# Designing a minibinder against a Spirochaetales transcriptional repressor

The surface that the binder covered on this transcriptional repressor from Spirochaetales was largely helical, with arginines, a tyrosine and an aspartate arranged around an exposed glycine. The binder, a 94-residue miniprotein, met it with the face of a β-sheet and neighbouring loops.

Target sequence: MEGKERTRKRSRQREEILAVLRSTKEHPTAAMLHSAARKRIPRLSLGTVYRNLDVLEEMGLVLHIRNGNAQDRFDGDVSPHYHFVCDVCGAVLDMALPYRPELDEAATREGFRVLGHRLDFHGTCPACSKP

Starting binder sequence: MLLAKRKYGDAIVSFFFMRDKNGEKYFVVIIEGEDPDLVFEKLDIAVEVLLEKAGKPYVHFNDDPDDPSYDIYVKVKNKEEAIKLAEEVIKKLN

Predicted complex (target, then binder):
């Protein structure tokens, strides 16, 4: 057995990071999570936060929202939904657009074994679009 | 951001580009495992490479009893520098 499974089974620090992430509707950066989680774990390092977010993403418990021009964001809600990423200010917003399972169905008709899809929109958010 | 991950027996060495709350940028090597001889071997290699190629690293022991690790930090100017440092450390790890 590889040691990965045993590491993923036990960690109070990982559980606290996940709990903090699930307690907010904001899509925090790793640095924001670090600051918040230090309230209960004062000696928590930034490196430990990054490592545990990688583990949580691998476990399917966290969404990692890539943000090419700003810091990446994380979402503790892994349910099917979409995001908008502002290329100007780096904000990450939940989309009201309903999840579109027909996209998976269309891909399946092309012969792929489809396990899901993710969709992030990019552009300029309403606040940054104001003259 | 995870740049790379390597396994050496039960030791896992992960390489990150990170930003802290003040915007300071770091290349970070994180080493975890149950065999202390193997962990310290990889730690020594990473520290040696960073001393040579980047600058004096800061080493932090994460004392989580369920999931201990060593985090090795050095400041970097950008992600590209972090990627090059990861490649240098990986070359020396085995």
């Amino acid at each position: 057995m590889e040691g990965k499974e045993r590491t993923r089974k036990r960690s109070r620090q990982r559980e606290e990071i996940l709990a903090v992430l699930r307690s907010t509707k904001e899509h925090p950066t790793a640095a924001m999570l670090h600051s918040a989680a230090r309230k209960r774990i004062p000696r928590l390092s930034l490196g430990t936060v990054y490592r545990n977010l990688d583990v949580l993403e691998e476990m399917g418990l966290v969404l990692h929202i890539r943000n090419g021009n700003a810091q990446d964001r994380f979402d503790g809600d892994v349910s099917p939904h979409y995001h908008f990423v502002c290329d100007v200010c780096g904000a990450v917003l939940d989309m009201a657009l309903p999840y579109r399972p027909e996209l998976d169905e269309a891909a399946t008709r092309e012969g792929f074994r489809v396990l899901g899809h993710r969709l992030d929109f990019h552009g300029t958010c309403p606040a940054c679009s104001k003259p | 951001m995870l740049l790379a991950k390597r396994k050496y027996g039960d030791a896992i060495v992960s390489f990150f580009f990170m930003r802290d709350k003040n915007g300071e940028k770091y290349f970070v090597v994180i080493i975890e495992g149950e065999d202390p001889d193997l962990v310290f071997e990889k730690l020594d290699i990473a520290v040696e490479v960073l001393l040579e190629k980047a600058g004096k690293p800061y080493v932090h022991f994460n004392d989580d009893p369920d999931d201990p690790s060593y985090d090795i930090y050095v400041k970097v100017k950008n992600k590209e520098e972090a990627i090059k440092l990861a490649e240098e450390v990986i070359k020396k790890l085995n």

At the start, the binder's F16, M18 and I30 lay against the target's stretch from L46 to R51. The binder's E32 and D67 formed salt bridges with target R51, and its K5 formed one with target D54.

Structures and outcomes alike were computed, with each effect derived by comparing predicted interfaces, and nothing was measured. Each candidate carried one or more mutations of the parent, the best design up to that point. Mutated positions always belong to the binder.

## D to E at position 71

The binder bearing E at position 71 was predicted to stick to the target better than the parent. On strand 5, D71 had hydrogen-bonded to the target's S45 and rested against G47. E71 kept both contacts and added hydrogen bonds to the side chain and backbone of target T48. The extra methylene probably gave the carboxylate the necessary reach. Although binder D63 lost its salt bridge to target R43, this candidate became the parent.

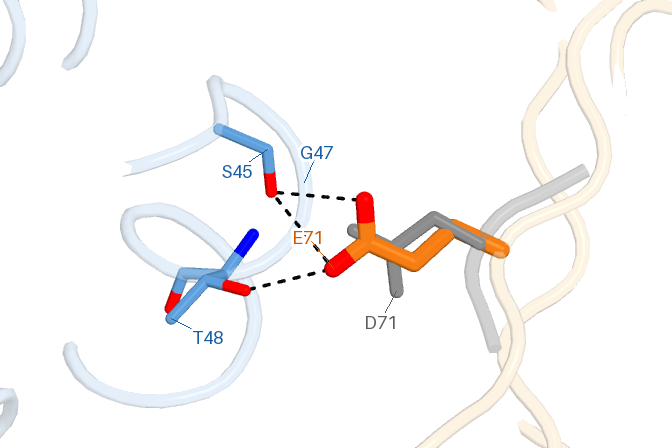
D to E at position 71, with the old side chain in gray, the new one in orange and the target's S45, G47 and T48 in blue. These views use one predicted model apiece and draw its polar contacts as dashes; only those that persist from model to model count as bonds in the text.

## E to R at position 32

This mutation was expected to weaken binding greatly. On strand 3, E32 had formed a salt bridge with the target's R51, whereas R32 put a positive charge near both R51 and R8 of the target. Trading attraction for repulsion was the likely cause, and E32 stayed.

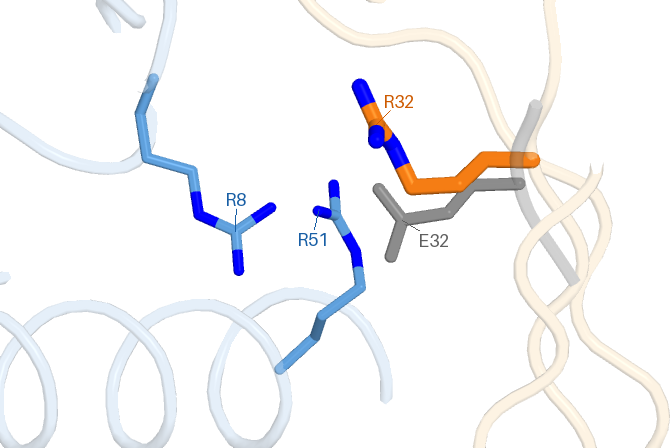
E to R at position 32, beside target R8 and R51.

## M to A at position 18, R to Y at 19, N to S at 78

For this variant, expected binding was on par with the parent's. On strand 2, M18 had touched the target's L46, G47 and Y50, while A18 reached only Y50. Y19 preserved the backbone hydrogen bond to target Y50 and the contact with target Q71. Loop position 78 made no lasting contact in either form. Methionine's bulk therefore seemed dispensable, but the parent was retained.

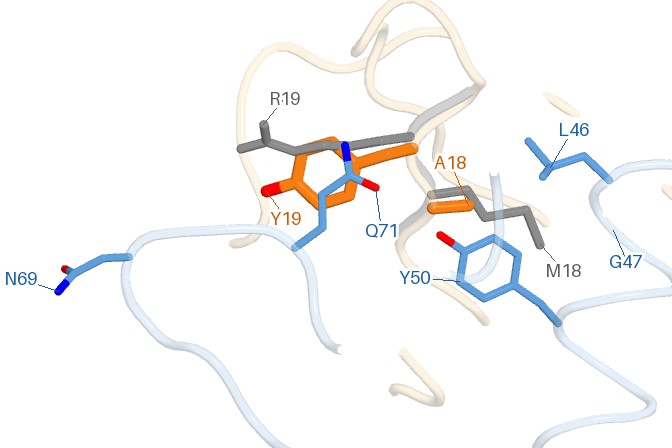
M to A at position 18 and R to Y at 19, with target L46, G47, Y50 and Q71.

## R to M at position 19

The binder bearing M19 was modelled as holding the target about as well as the parent. Like arginine, methionine lay against target Q71 and hydrogen-bonded to target Y50 through its backbone. A main-chain bond needs no particular side chain, which may explain the tolerance. Binder N62 lost its hydrogen bond to target T48 without apparent cost. The mutation was not kept.

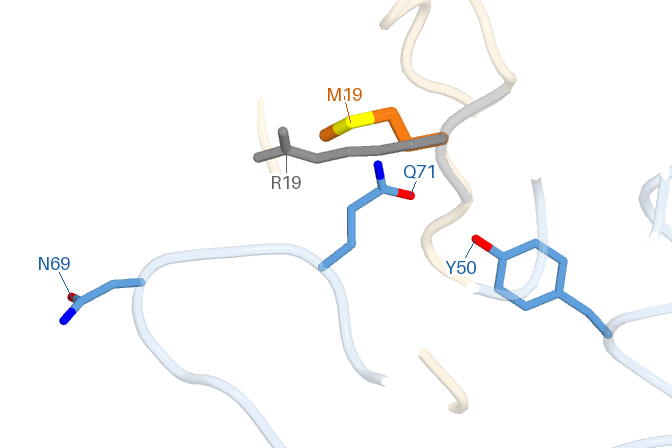
R to M at position 19, near target Y50, N69 and Q71.

## K to T at position 21, D to Y at 66, E to H at 71

These mutations were expected to weaken binding sharply. H71 still touched the target's G47 and T48 but lacked glutamate's hydrogen bonds to S45 and T48. In the loops, T21 settled against target A31, and Y66 only grazed the target, as aspartate had. The lost bonds at position 71 were a plausible cause, though three simultaneous mutations left that unproven. All were discarded.

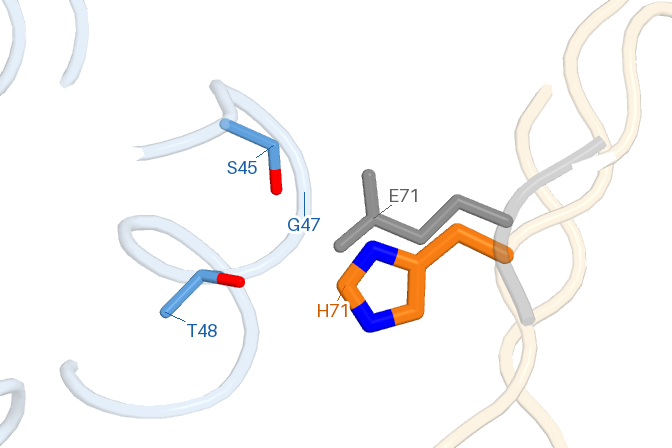
E to H at position 71, beside target S45, G47 and T48.

## M to L at position 18, D to E at 20, I to V at 30, D to S at 66

For this variant, predicted binding was weaker than the parent's. L18 and V30 both lost touch with the target's G47, and binder N62 lost its hydrogen bond to target T48. New contacts, from E20 to target L46 and from S66 to the backbone of target R10, evidently did not compensate. No single mutation could be blamed, and the parent stood.

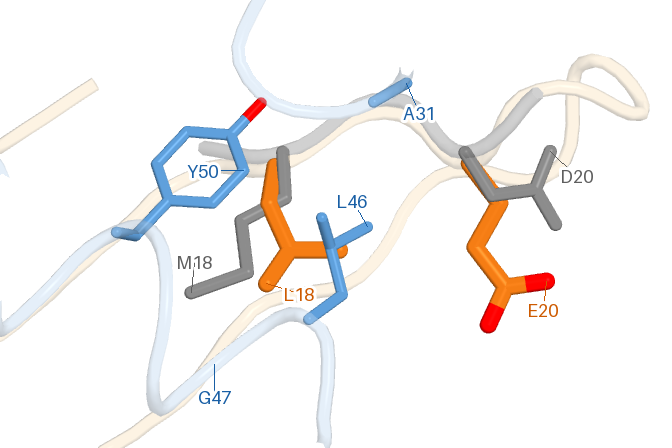
M to L at position 18 and D to E at 20, with target A31, L46, G47 and Y50.

## M to V at position 18, R to F at 19, N to Y at 62, Y to W at 73

The binder bearing these mutations was predicted to stick far less well than the parent. On strand 4, Y62 kept asparagine's hydrogen bond to target Q13 but left T48 for R43 and L44. W73, lacking tyrosine's hydroxyl, lost the hydrogen bond to the backbone of target G47. V18 also left G47, while F19 behaved like arginine. Larger rings may have disrupted a closely fitted polar network. None was kept.

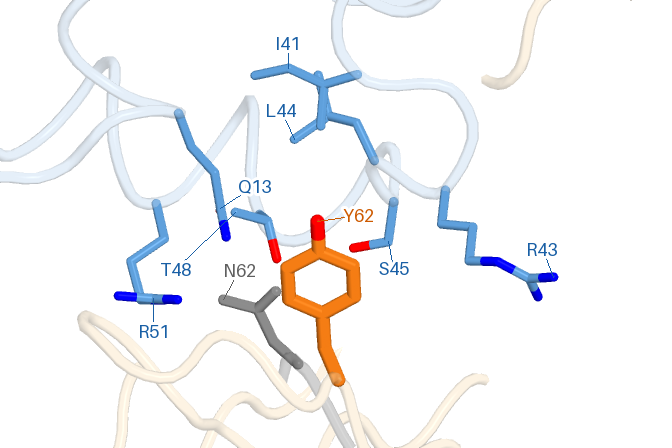
N to Y at position 62, among target Q13, R43, L44 and T48.

## R to T at position 19

This mutation was expected to leave binding essentially as it was. Even a short, branched threonine maintained the backbone hydrogen bond to target Y50 and the contact with target Q71, again suggesting that the main chain mattered most here. The parent kept R19.

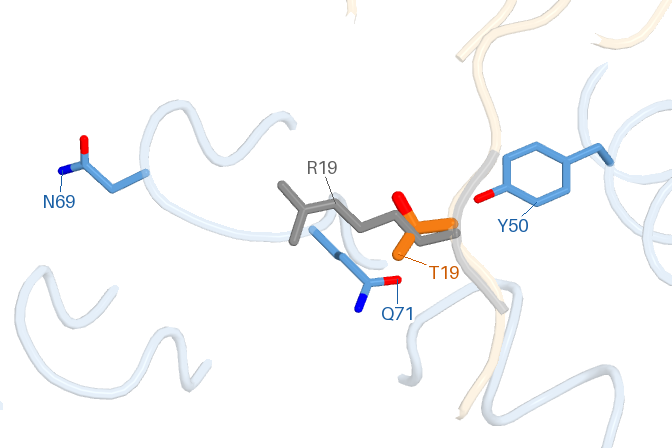
R to T at position 19, near target Y50, N69 and Q71.

## L to N at position 2, I to Y at 30, E to Q at 32, S to Q at 69

For this variant, expected binding was much weaker than the parent's. Every new residue made a hydrogen bond to the target: N2 to D54, Y30 to the backbone of G47, and Q32 and Q69 to R51. However, the salt bridges from binder E32 to target R51 and from binder K5 to target D54 disappeared. Neutral hydrogen bonds were perhaps poor substitutes for charge pairs. The parent remained.

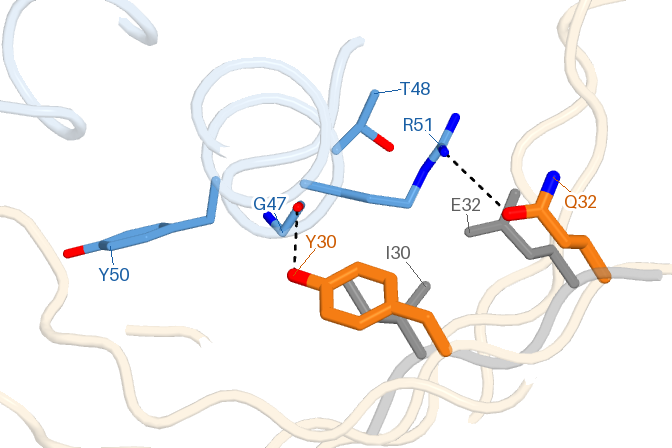
I to Y at position 30 and E to Q at 32, with target G47, T48, Y50 and R51.

## E to R at position 71

The binder bearing R71 was predicted to hold the target far more weakly than the parent, and no reliable bound arrangement emerged. Glutamate had accepted hydrogen bonds from the target's S45 and T48. Arginine, a bulkier, positively charged donor, presumably could not fill that role. E71 stayed.

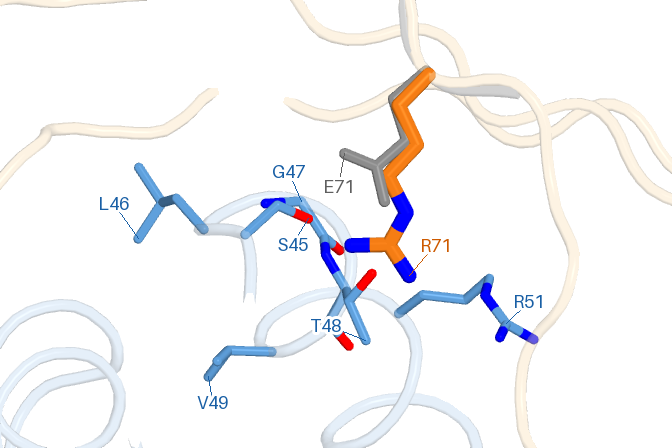
E to R at position 71, overlaid on the parent's pose near target S45, G47, T48 and R51.

## D to S at position 66

This mutation was expected to make little difference to binding. D66 had only skimmed the target's loop around K9 to S11. S66 touched K9 and hydrogen-bonded to the backbone of R10, while binder N62 lost its bond to target T48. Gain and loss may have cancelled, and the parent was unchanged.

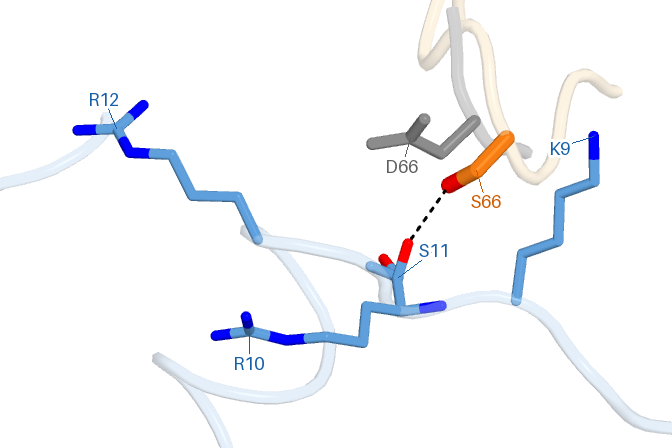
D to S at position 66, beside target K9, R10, S11 and R12.

## K to E at position 5, F to L at 17, M to K at 18, R to L at 19

For this variant, predicted binding was far weaker than the parent's. Its placement was too uncertain to read contacts from. On the parent's geometry, E5 would have faced target D54 with a like charge, and K18 would have brought a charge against target L46 and Y50. Either might have mattered, and effects of L17 and L19 could not be separated. All were dropped.

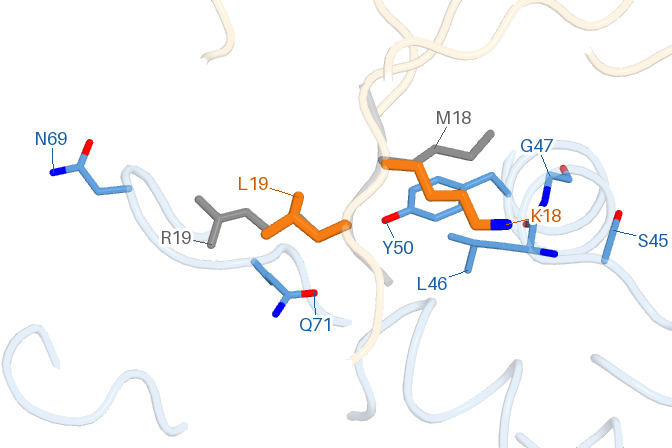
M to K at position 18 and R to L at 19, overlaid on the parent's pose near target L46, G47, Y50 and Q71.

## K to E at position 21, I to V at 30, L to E at 51, D to E at 64

The binder bearing these mutations was predicted to stick better than the parent. K21 had hardly reached the target, but E21 hydrogen-bonded to its S35 and formed a salt bridge with its R38. E64 kept aspartate's bond to target S11 and added bonds to the backbone of R12 and Q13. V30 lost contact with target G47, and binder E51 made no lasting contact. The loop glutamates at 21 and 64 plausibly suited this basic surface, although neither was tested alone. All four mutations entered the new parent.

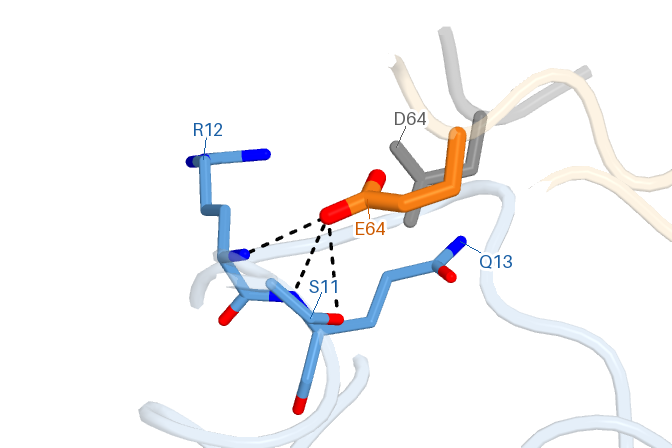
D to E at position 64, beside target S11, R12 and Q13.

## V to I at position 74

This mutation was expected to leave binding about the same. Neither side chain at this strand 5 position made sustained contact with the target, so an extra methylene had little to offer. V74 was retained.

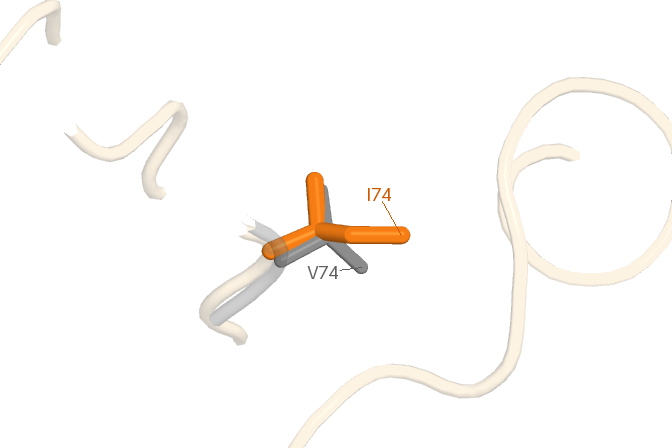
V to I at position 74, with no target residue close enough to be drawn.

## M to I at position 1, F to Y at 17, R to Y at 19, D to W at 67

For this variant, expected binding was far weaker than the parent's. Loop residue D67 had formed salt bridges with the target's R14 and R51. W67 gave these up to lie against R51, N52 and V55. I1 touched target D72, while Y17 and Y19 kept their predecessors' contacts. Removing an acid from between arginines was the likeliest cost, though it was not isolated. The parent stood.

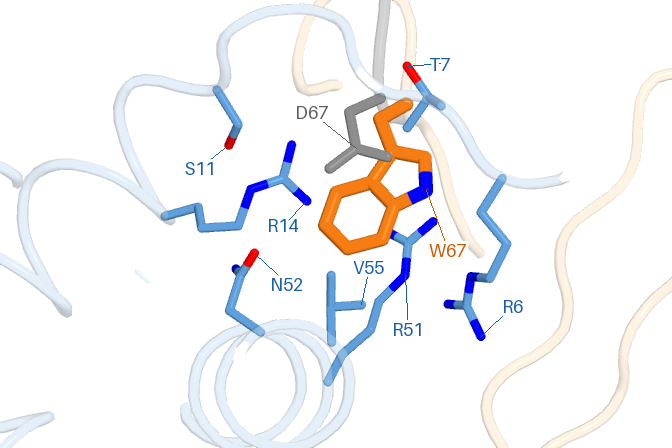
D to W at position 67, among target R14, R51, N52 and V55.

## S to R at position 14, M to A at 18, L to P at 50

The binder bearing these mutations was modelled as gripping the target better than the parent. On strand 2, S14 had made no lasting contact. Binder R14 formed salt bridges with the target's D54 and E58, despite lying near the like-charged target R51. A18 touched only target Y50, binder V30 regained target G47, and binder P50 stayed off the interface. The new salt bridges offered the readiest explanation, without a single-mutation test to confirm it. All three mutations were carried forward.

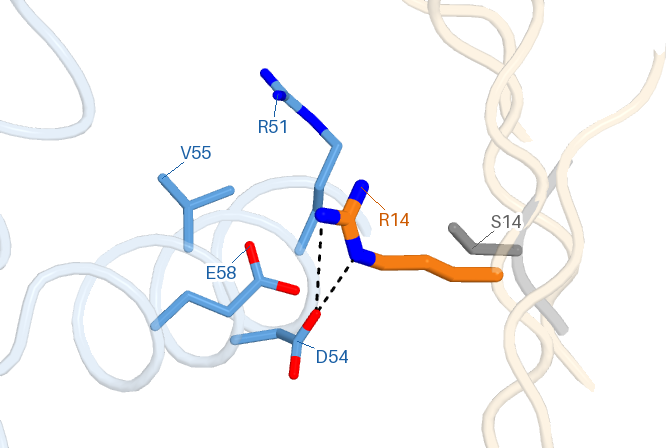
S to R at position 14, with target R51, D54, V55 and E58.

## V to P at position 30

This mutation was expected to leave binding roughly unchanged. Valine had touched the target's G47 and R51, whereas proline touched only R51. Proline often disturbs a strand, but here a compact nonpolar side chain apparently sufficed. The parent kept V30.

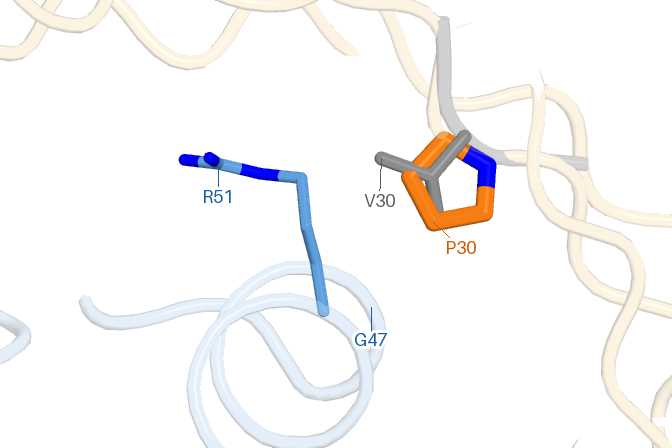
V to P at position 30, beside target G47 and R51.

## A to D at position 18

For the D18 variant, predicted binding was much weaker than the parent's. Aspartate still touched target Y50 and gained a hydrogen bond to target Q71. However, binder R19 lost its backbone bond to Y50, and binder R14 its salt bridge to target E58. A carboxylate in this largely nonpolar spot probably paid a desolvation cost and unsettled the strand. A18 stayed.

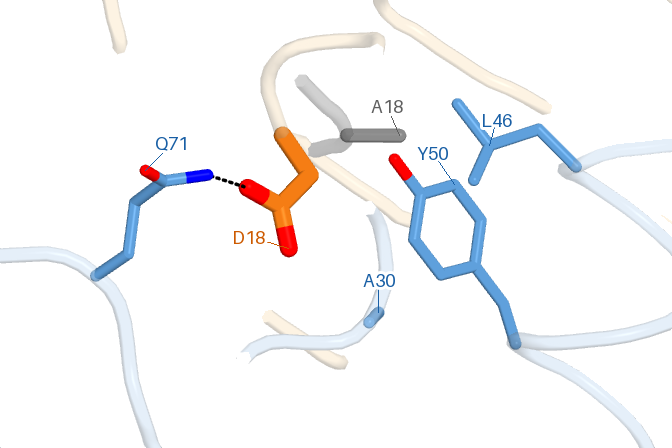
A to D at position 18, near target L46, Y50 and Q71.

## L to H at position 2, E to L at 64, Y to L at 73

The binder bearing these mutations was predicted to stick less well than the parent. L64 lost glutamate's hydrogen bonds to the backbone of target R12 and Q13, and L73 lost tyrosine's bond to the backbone of target G47. H2 hydrogen-bonded to target D54, but binder K5 lost its salt bridge there. Leucine side chains cannot hydrogen-bond, which probably contributed. None was kept.

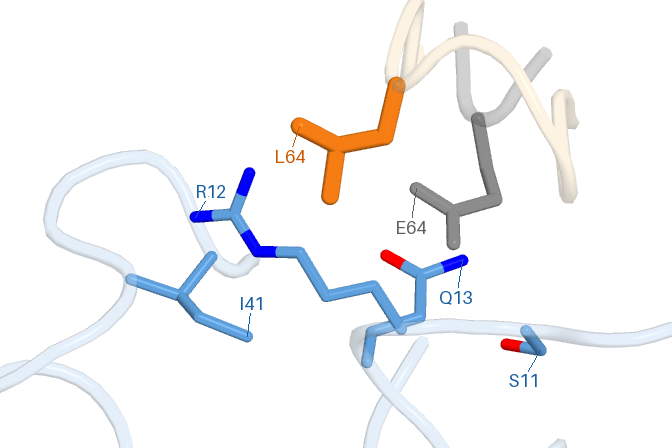
E to L at position 64, beside target S11, R12 and Q13.

## The final design

The best design came from the candidate with S to R at position 14, M to A at 18 and L to P at 50. It also inherited E at positions 21, 51, 64 and 71, and V at 30. Its interface was modelled with confidence, and its predicted binding was far stronger than the starting design's.

Final binder sequence: MLLAKRKYGDAIVRFFFARDENGEKYFVVVIEGEDPDLVFEKLDIAVEVPEEKAGKPYVHFNDEPDDPSYEIYVKVKNKEEAIKLAEEVIKKLN

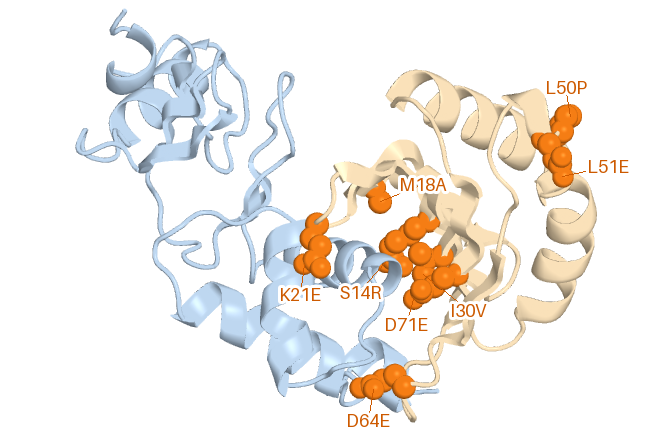
The final complex, with the target in pale blue, the binder in pale orange and the side chains that differ from the start as orange spheres.

## What this target wants from a binder

The predictions favored charges matched to each patch of the target. Binder E32 and D67 paired with target R51, D67 also with target R14, and E21 with target R38. Binder K5 and R14 faced the acidic D54 and E58 of the target.

They also favored side chains able to hydrogen-bond to the target's backbone. The clearest case was E71, reaching target S45 and T48. Binder E64 at target R12 and Q13, and Y73 at target G47, fitted the same pattern, though they were changed only in groups. Binder N62 added bonds to the target's Q13 and T48.

Against the target's G47, Y50 and R51, the favored designs kept a nonpolar center of F16, A18 and V30. Position 19, bonding through its backbone, tolerated varied side chains.

The clearest things to avoid, by these predictions, were arginine at binder position 32 or 71 and aspartate at 18. Candidates that gave up established salt bridges at 32 or 67 in exchange for neutral contacts were also predicted to bind much more weakly.